Minibinder mutations against a Bacillaceae ketopantoate hydroxymethyltransferase

The site on this ketopantoate hydroxymethyltransferase sequence mixes hydrocarbon and aromatic side chains with charged ones, across helix, strand and loop. The chemical problem for a 74-residue minibinder is to cover the oily surface without stranding polar groups away from water or a partner. All structures and outcomes here come from a prediction model, and real binding may differ.

Target: MDINKLATQLGISVPDINTIRQTVVTQAFENNIGVRALVLLSQYPFLIIGPIAEVVSDYLVIEAEITNITELDGEKFRVHIDDIEVFYIEKENRPIPDIRNGMND

Starting binder: QSEIERFLERPLGTLPRVLEFFRENGLDGWEDFIAEVFIEYFNLLRQYFRDDPEAVRAFDEAKRRVREIGEEFR

A model of the two together, with the target as the first chain:
Amino acid sequence: MDINKLATQLGISVPDINTIRQTVVTQAFENNIGVRALVLLSQYPFLIIGPIAEVVSDYLVIEAEITNITELDGEKFRVHIDDIEVFYIEKENRPIPDIRNGMND
Amino acid sequence: QSEIERFLERPLGTLPRVLEFFRENGLDGWEDFIAEVFIEYFNLLRQYFRDDPEAVRAFDEAKRRVREIGEEFR
């Protein structure tokens, strides 16, 4: 992708890394609605694994199948994309391991 | 320190904490998967800076650091 094209699309001169990150991350989630993702949040140790439900404005909505906080399992989370440190969108050739099934193994 | 290097400090600092969380939950052997998650994320962003040699070097160094950190946790 052309950085100048991205800057024109965003109405800025040359985008900094944070602007590029926000756009790239948003597009990745938008293109993969329904696909399982692993999301690491800036407020570690908060981990969410589950399908991408939607992307609205600057927020990811993800249905948490697994979190590091068990009482939150099964809930939908609105996560600001700027709070996502790292993410992974599940691929058929490299599934996200089941964190609970791996315990004690 | 460049803007890219400063940006990369946070995920690099997060990686050891993630690996420790997995170890504490009995998930030994996840180091390679988690390292690949970070590396793929860095590659996703790196492609947008392919015309900036200093940025490319920063991303490549960050990926090297991810591999080193993962090795240290084995």

Mutations always refer to the binder, and target residues are marked as such. Each mutant is built on the baseline, the best design so far, and replaces it only by ranking better.

1. If I had to sum up the prediction for I4A+P11G+L44I in a word, it'd be worse. In the first helix, A4 only grazes target I17, and G11 gives up a faint contact. In the second, I44 keeps target V24 but loses F87. Less buried hydrocarbon is a plausible cause.

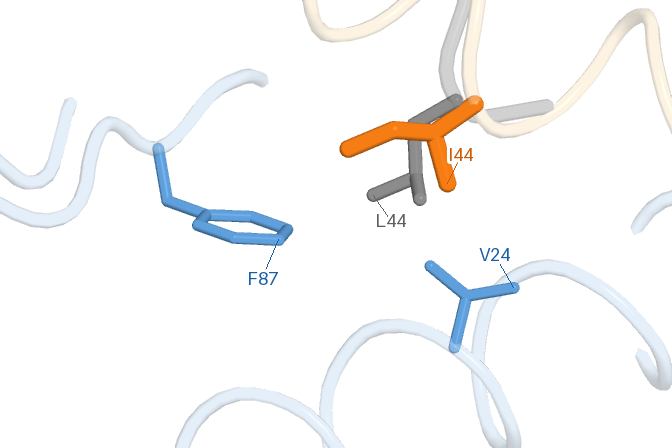
L44I beside target V24 and F87, with the old side chain gray, the new one orange and target residues blue. The close-ups each come from a single predicted structure, whose polar contacts are dashed; the text goes by what most predictions agree on, which may be fewer bonds.

2. Relative to the baseline, V37P+L45A+Y48F makes the predicted interaction far weaker. The original residues cover target Y88, R21, V24, I20 and M1, but the mutant cannot be placed reliably. Proline may disrupt the second helix and alanine may leave a gap, though neither is tested alone.

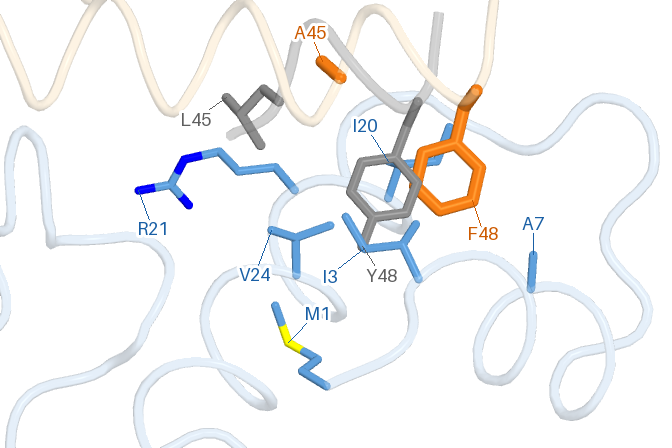
Y48F and L45A with target M1, I20, R21 and V24.

3. On the matter of R17E+Y41L, predicted binding suffers. E17 gains a hydrogen bond to target Y44, but L41 retains only F87 of the target's V86 and F87 pair. Binder F38 and L44 also lose contacts, so looser packing along the second helix may outweigh the gain.

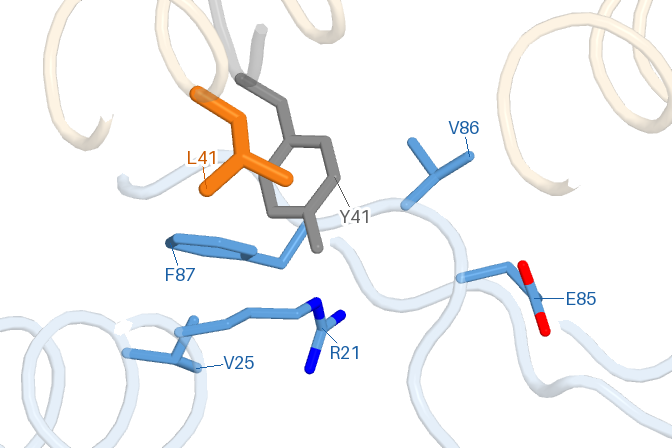
Y41L with target V86 and F87.

4. Once F38V+L44I+L45M is in place, the binder is expected to hold about as before. V38 loses target L40 and I44 loses F87, while the longer, flexible M45 adds target I17 and I20. These changes may offset each other, and the baseline stands.

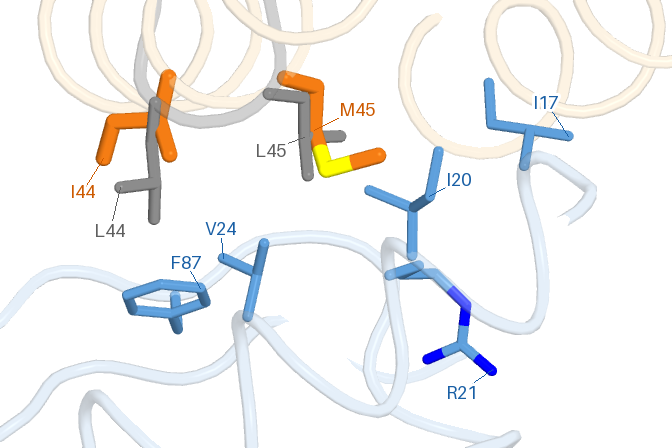
L45M and L44I with target I17, I20, R21, V24 and F87.

5. According to the prediction, I4V+E40D makes the binder no better or worse at holding the target. V4 has little contact left with target I17. D40 keeps the salt bridges to target K91 and R94, suggesting that a shorter acid suffices.

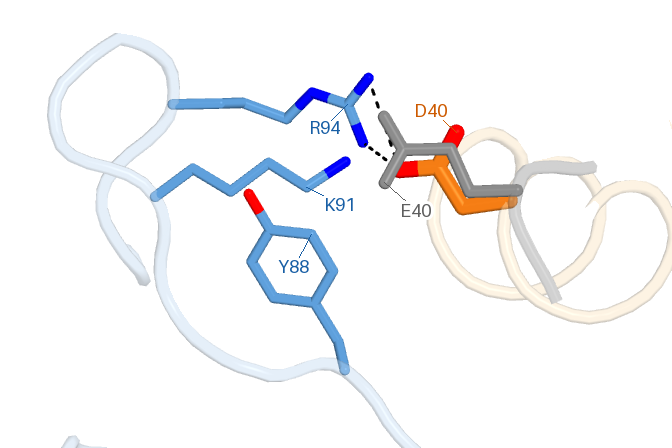
E40D with target Y88, K91 and R94.

6. With W30M+Y41F+F49Y applied, predicted binding is maintained. M30 keeps target P97 but loses I99, while F41 adds target R21 and E85 to the strand contacts of tyrosine. Y49 covers target I17 and I20 as phenylalanine does. The baseline remains the starting design.

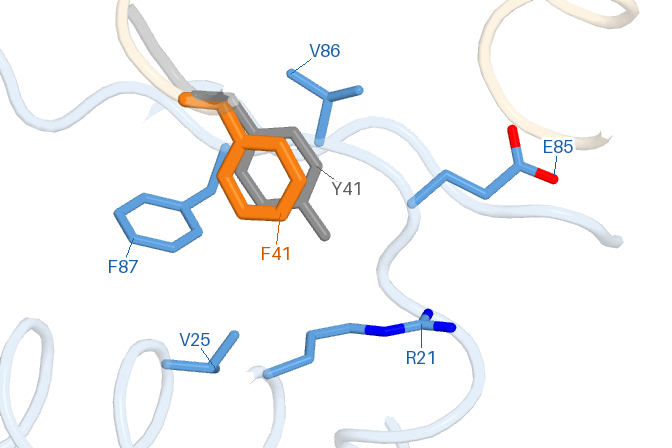
Y41F with target R21, E85, V86 and F87.

7. In a word, the forecast for W30R+V37L+F38L is neutral. R30 trades target I99 for a hydrogen bond to the D98 backbone while still lying against P97. L37 adds target V86 as L38 largely withdraws from L40 and V86, so one residue may compensate for its neighbor.

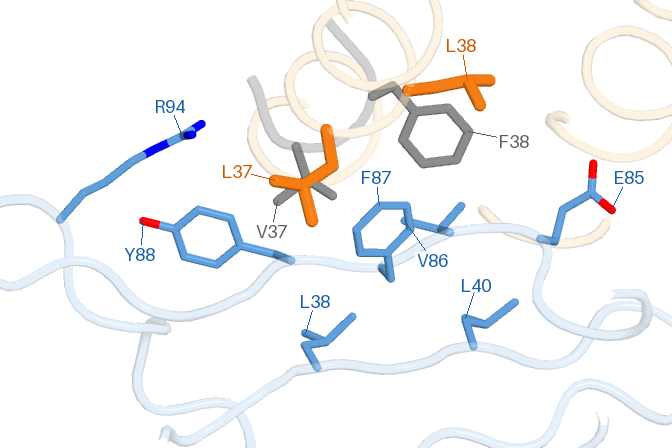
V37L and F38L with target L40, V86 and Y88.

8. Relative to the baseline, V18T+F21W makes the modelled interaction stronger. T18 touches target L40 as valine does. Where F21 meets only target N68, W21 also reaches F46, L47 and I99 and hydrogen-bonds to the N68 backbone. The broad indole, with its NH donor, probably suits this mostly oily patch, although the mutations are not separated. Both enter the baseline.

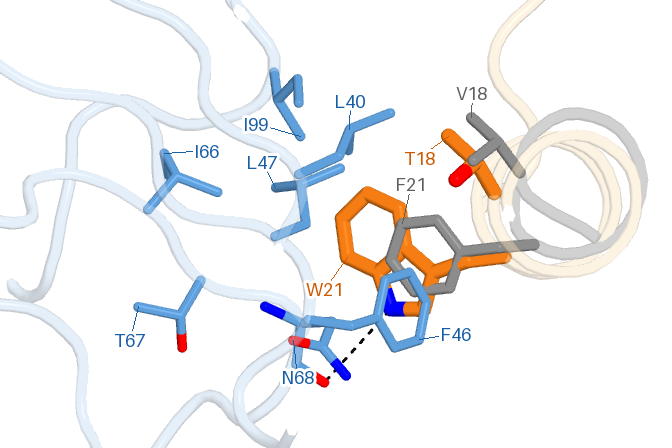
F21W and V18T with target L40, F46, L47, N68 and I99.

9. As for W30V+Y41E, computed binding suffers. In the new baseline, W30 spans target I49, I96, P97 and I99, whereas V30 reaches only I99. E41 turns a hydrogen bond with target R21 into a salt bridge but loses V86. The ion pair apparently cannot repay the lost packing.

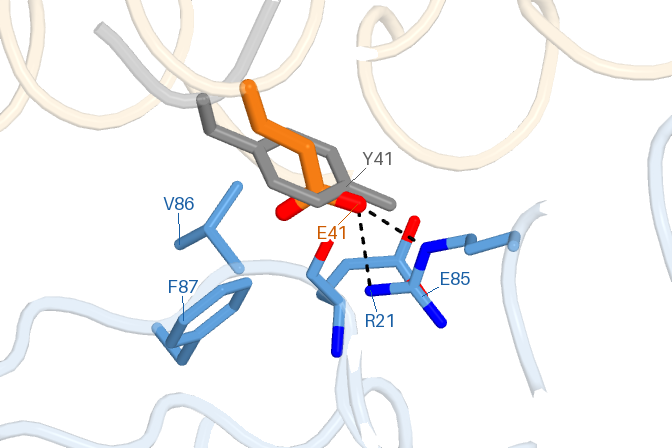
Y41E with target R21, V86 and F87.

10. Once R17M+Y41I is introduced, the binder is predicted to hold much as before. M17 gives up target F46 and a hydrogen bond to the L41 backbone. I41 rests against target R21 and F87 but loses V86 and the hydrogen bond to R21. The contacts do not explain why these losses are tolerated.

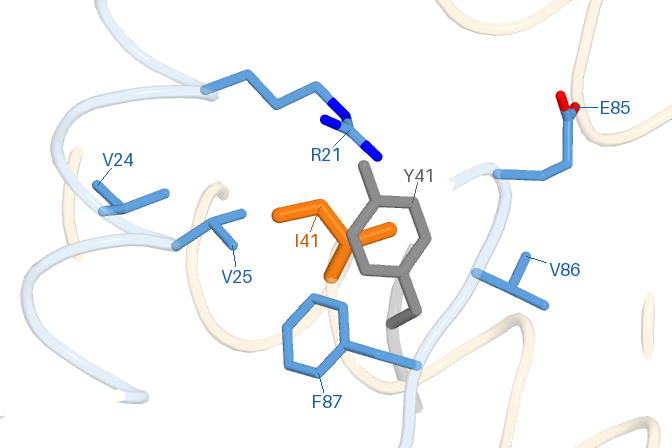
Y41I with target R21, V86 and F87.

11. According to the prediction, F7L+F22Y+Y41R makes the binder far worse at holding the target. L7 loses target I17, Y22 only brushes target L47 and I99, and the binder shifts. R41 hydrogen-bonds to the target E85 backbone but brings positive charge close to R21. Repulsion and poorer packing may both contribute.

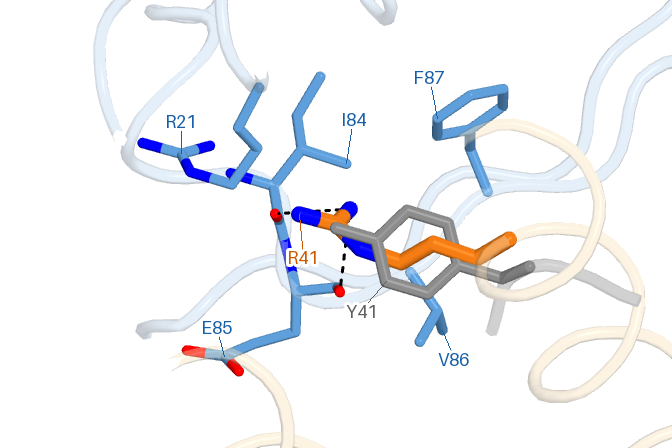
Y41R with target R21, E85, V86 and F87.

12. With W30V+F38M+Y41M applied, predicted binding is reduced. V30 again reaches only target I99, M38 loses target L40, M41 loses target V86, and the binder moves. Removing three aromatic rings together probably leaves too little surface in contact.

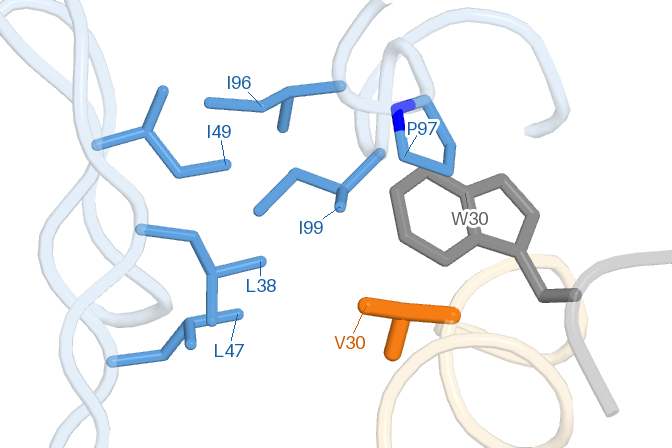
W30V with target I49, I96, P97 and I99.

13. My one-word summary of the prediction for Y41F+F49Y is worse. F41 gains contact with target E85 but cannot hydrogen-bond to R21, while Y49 adds a hydrogen bond to the target I17 backbone. The contacts offer no clear explanation, since mutant 10 tolerates losing the R21 bond. The same pair is neutral alongside W30M on the earlier baseline, so context may matter.

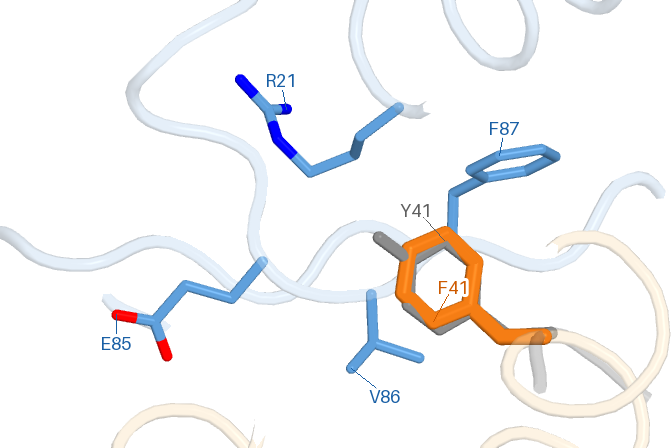
Y41F with target R21, E85, V86 and F87.

14. Relative to the baseline, W30M+L44M makes the predicted interaction neither stronger nor weaker. M30 loses target I49 and I96 but, unlike valine, keeps P97 as well as I99. M44 preserves leucine's contacts with target V24 and F87. Methionine seems long enough at both positions, but neither mutation is kept.

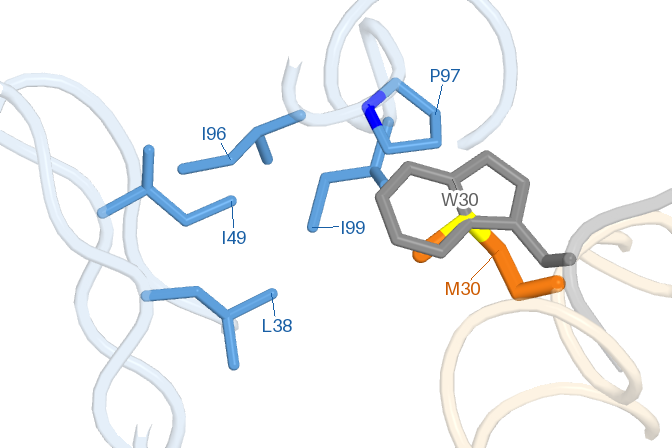
W30M with target I49, I96, P97 and I99.

15. On the matter of E40Q+Y41L, modelled binding suffers badly. Uncharged Q40 still touches target Y88 but forfeits the salt bridges to K91 and R94. L41 keeps only target V86. The drop exceeds that of mutant 3, which also carries Y41L, hinting that the acid matters, though the backgrounds differ.

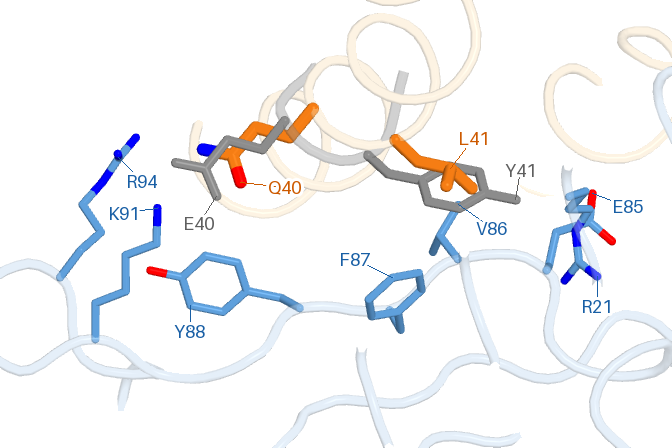
Y41L and E40Q with target V86, F87, Y88, K91 and R94.

16. Once Y41E+L44F+F49Y is made, the binder is expected to hold more loosely. E41 pairs with target R21 and hydrogen-bonds to the F87 backbone, F44 adds target V25, and Y49 adds target I3. Farther away, binder R17 and W21 both lose target F46. Those losses, or the cost of stripping water from E41, may outweigh the local gains.

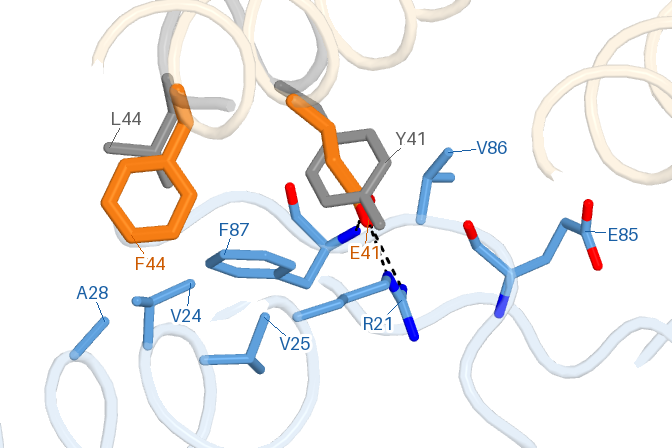
Y41E and L44F with target R21, V24, V25 and F87.

17. According to the prediction, P11R+L27K+W30M makes the binder better at holding the target. P11 only skims target E85 and V86. R11 lies against both, with a salt bridge to E85 and a hydrogen bond to its backbone, despite the like charge of target R21 nearby. In the binder's loop, K27 exchanges target I99 for faint contact with D98 and N101, while M30 keeps target P97 and I99. R11 is the likeliest contributor, though it is not isolated. All three enter the baseline.

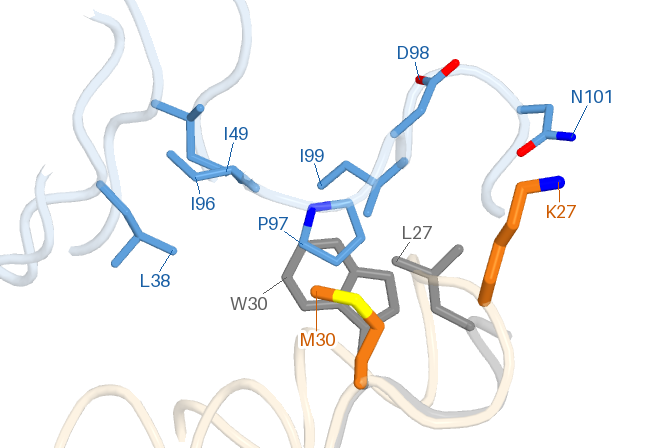
W30M and L27K with target P97, D98, I99 and N101.

18. With N25Y+E40K+Y48V applied, computed binding is reduced. Y25 loses asparagine's contact with target M103, and K40 removes the salt bridge to target K91 by reversing the charge. V48 keeps target I20 but misses I3 and V24. Charge mismatch and lost coverage are both plausible causes.

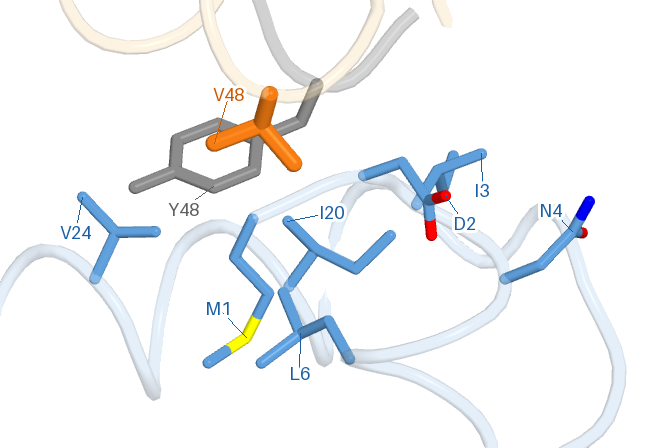
Y48V with target I3, I20 and V24.

The best design is mutant 17, which carries P11R+V18T+F21W+L27K+W30M. It ranks far above the start, and its predicted interface is confident.

Final binder: QSEIERFLERRLGTLPRTLEWFRENGKDGMEDFIAEVFIEYFNLLRQYFRDDPEAVRAFDEAKRRVREIGEEFR

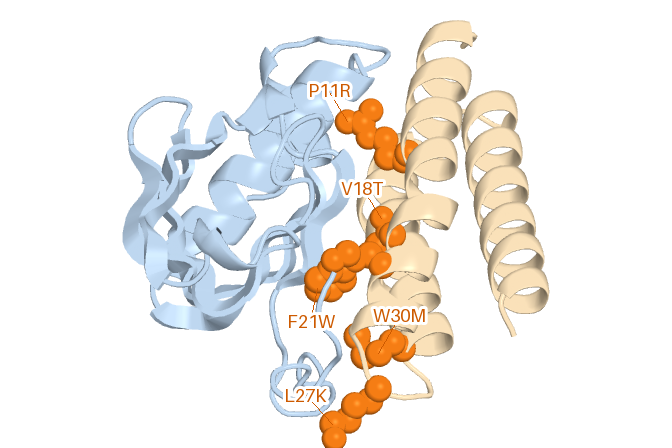
The final complex, with the target pale blue, the binder pale orange and side chains that differ from the start as orange spheres.

The predictions favor broad nonpolar coverage supported by matched charges. On the binder's first helix, that means tryptophan at 21 against target F46, L47, N68 and I99, phenylalanines at 7 and 22, and arginines at 10 and 11 beside target E85. On the second, F33, V37, F38 and Y41 cover the target's V86 to Y88 strand and the following loop, while L44, L45, Y48 and F49 cover the target helix around I20 and V24.

Binder position 40 appears to want an acid facing target K91 and R94, and position 30 a side chain long enough to reach target P97. Tyrosine is the safest choice at 41, where no replacement appears in an improved mutant. The predictions argue against charge at 41, removing the acid at 40, valine at 30 or 48, and proline within the second helix, although each was tried only alongside other mutations.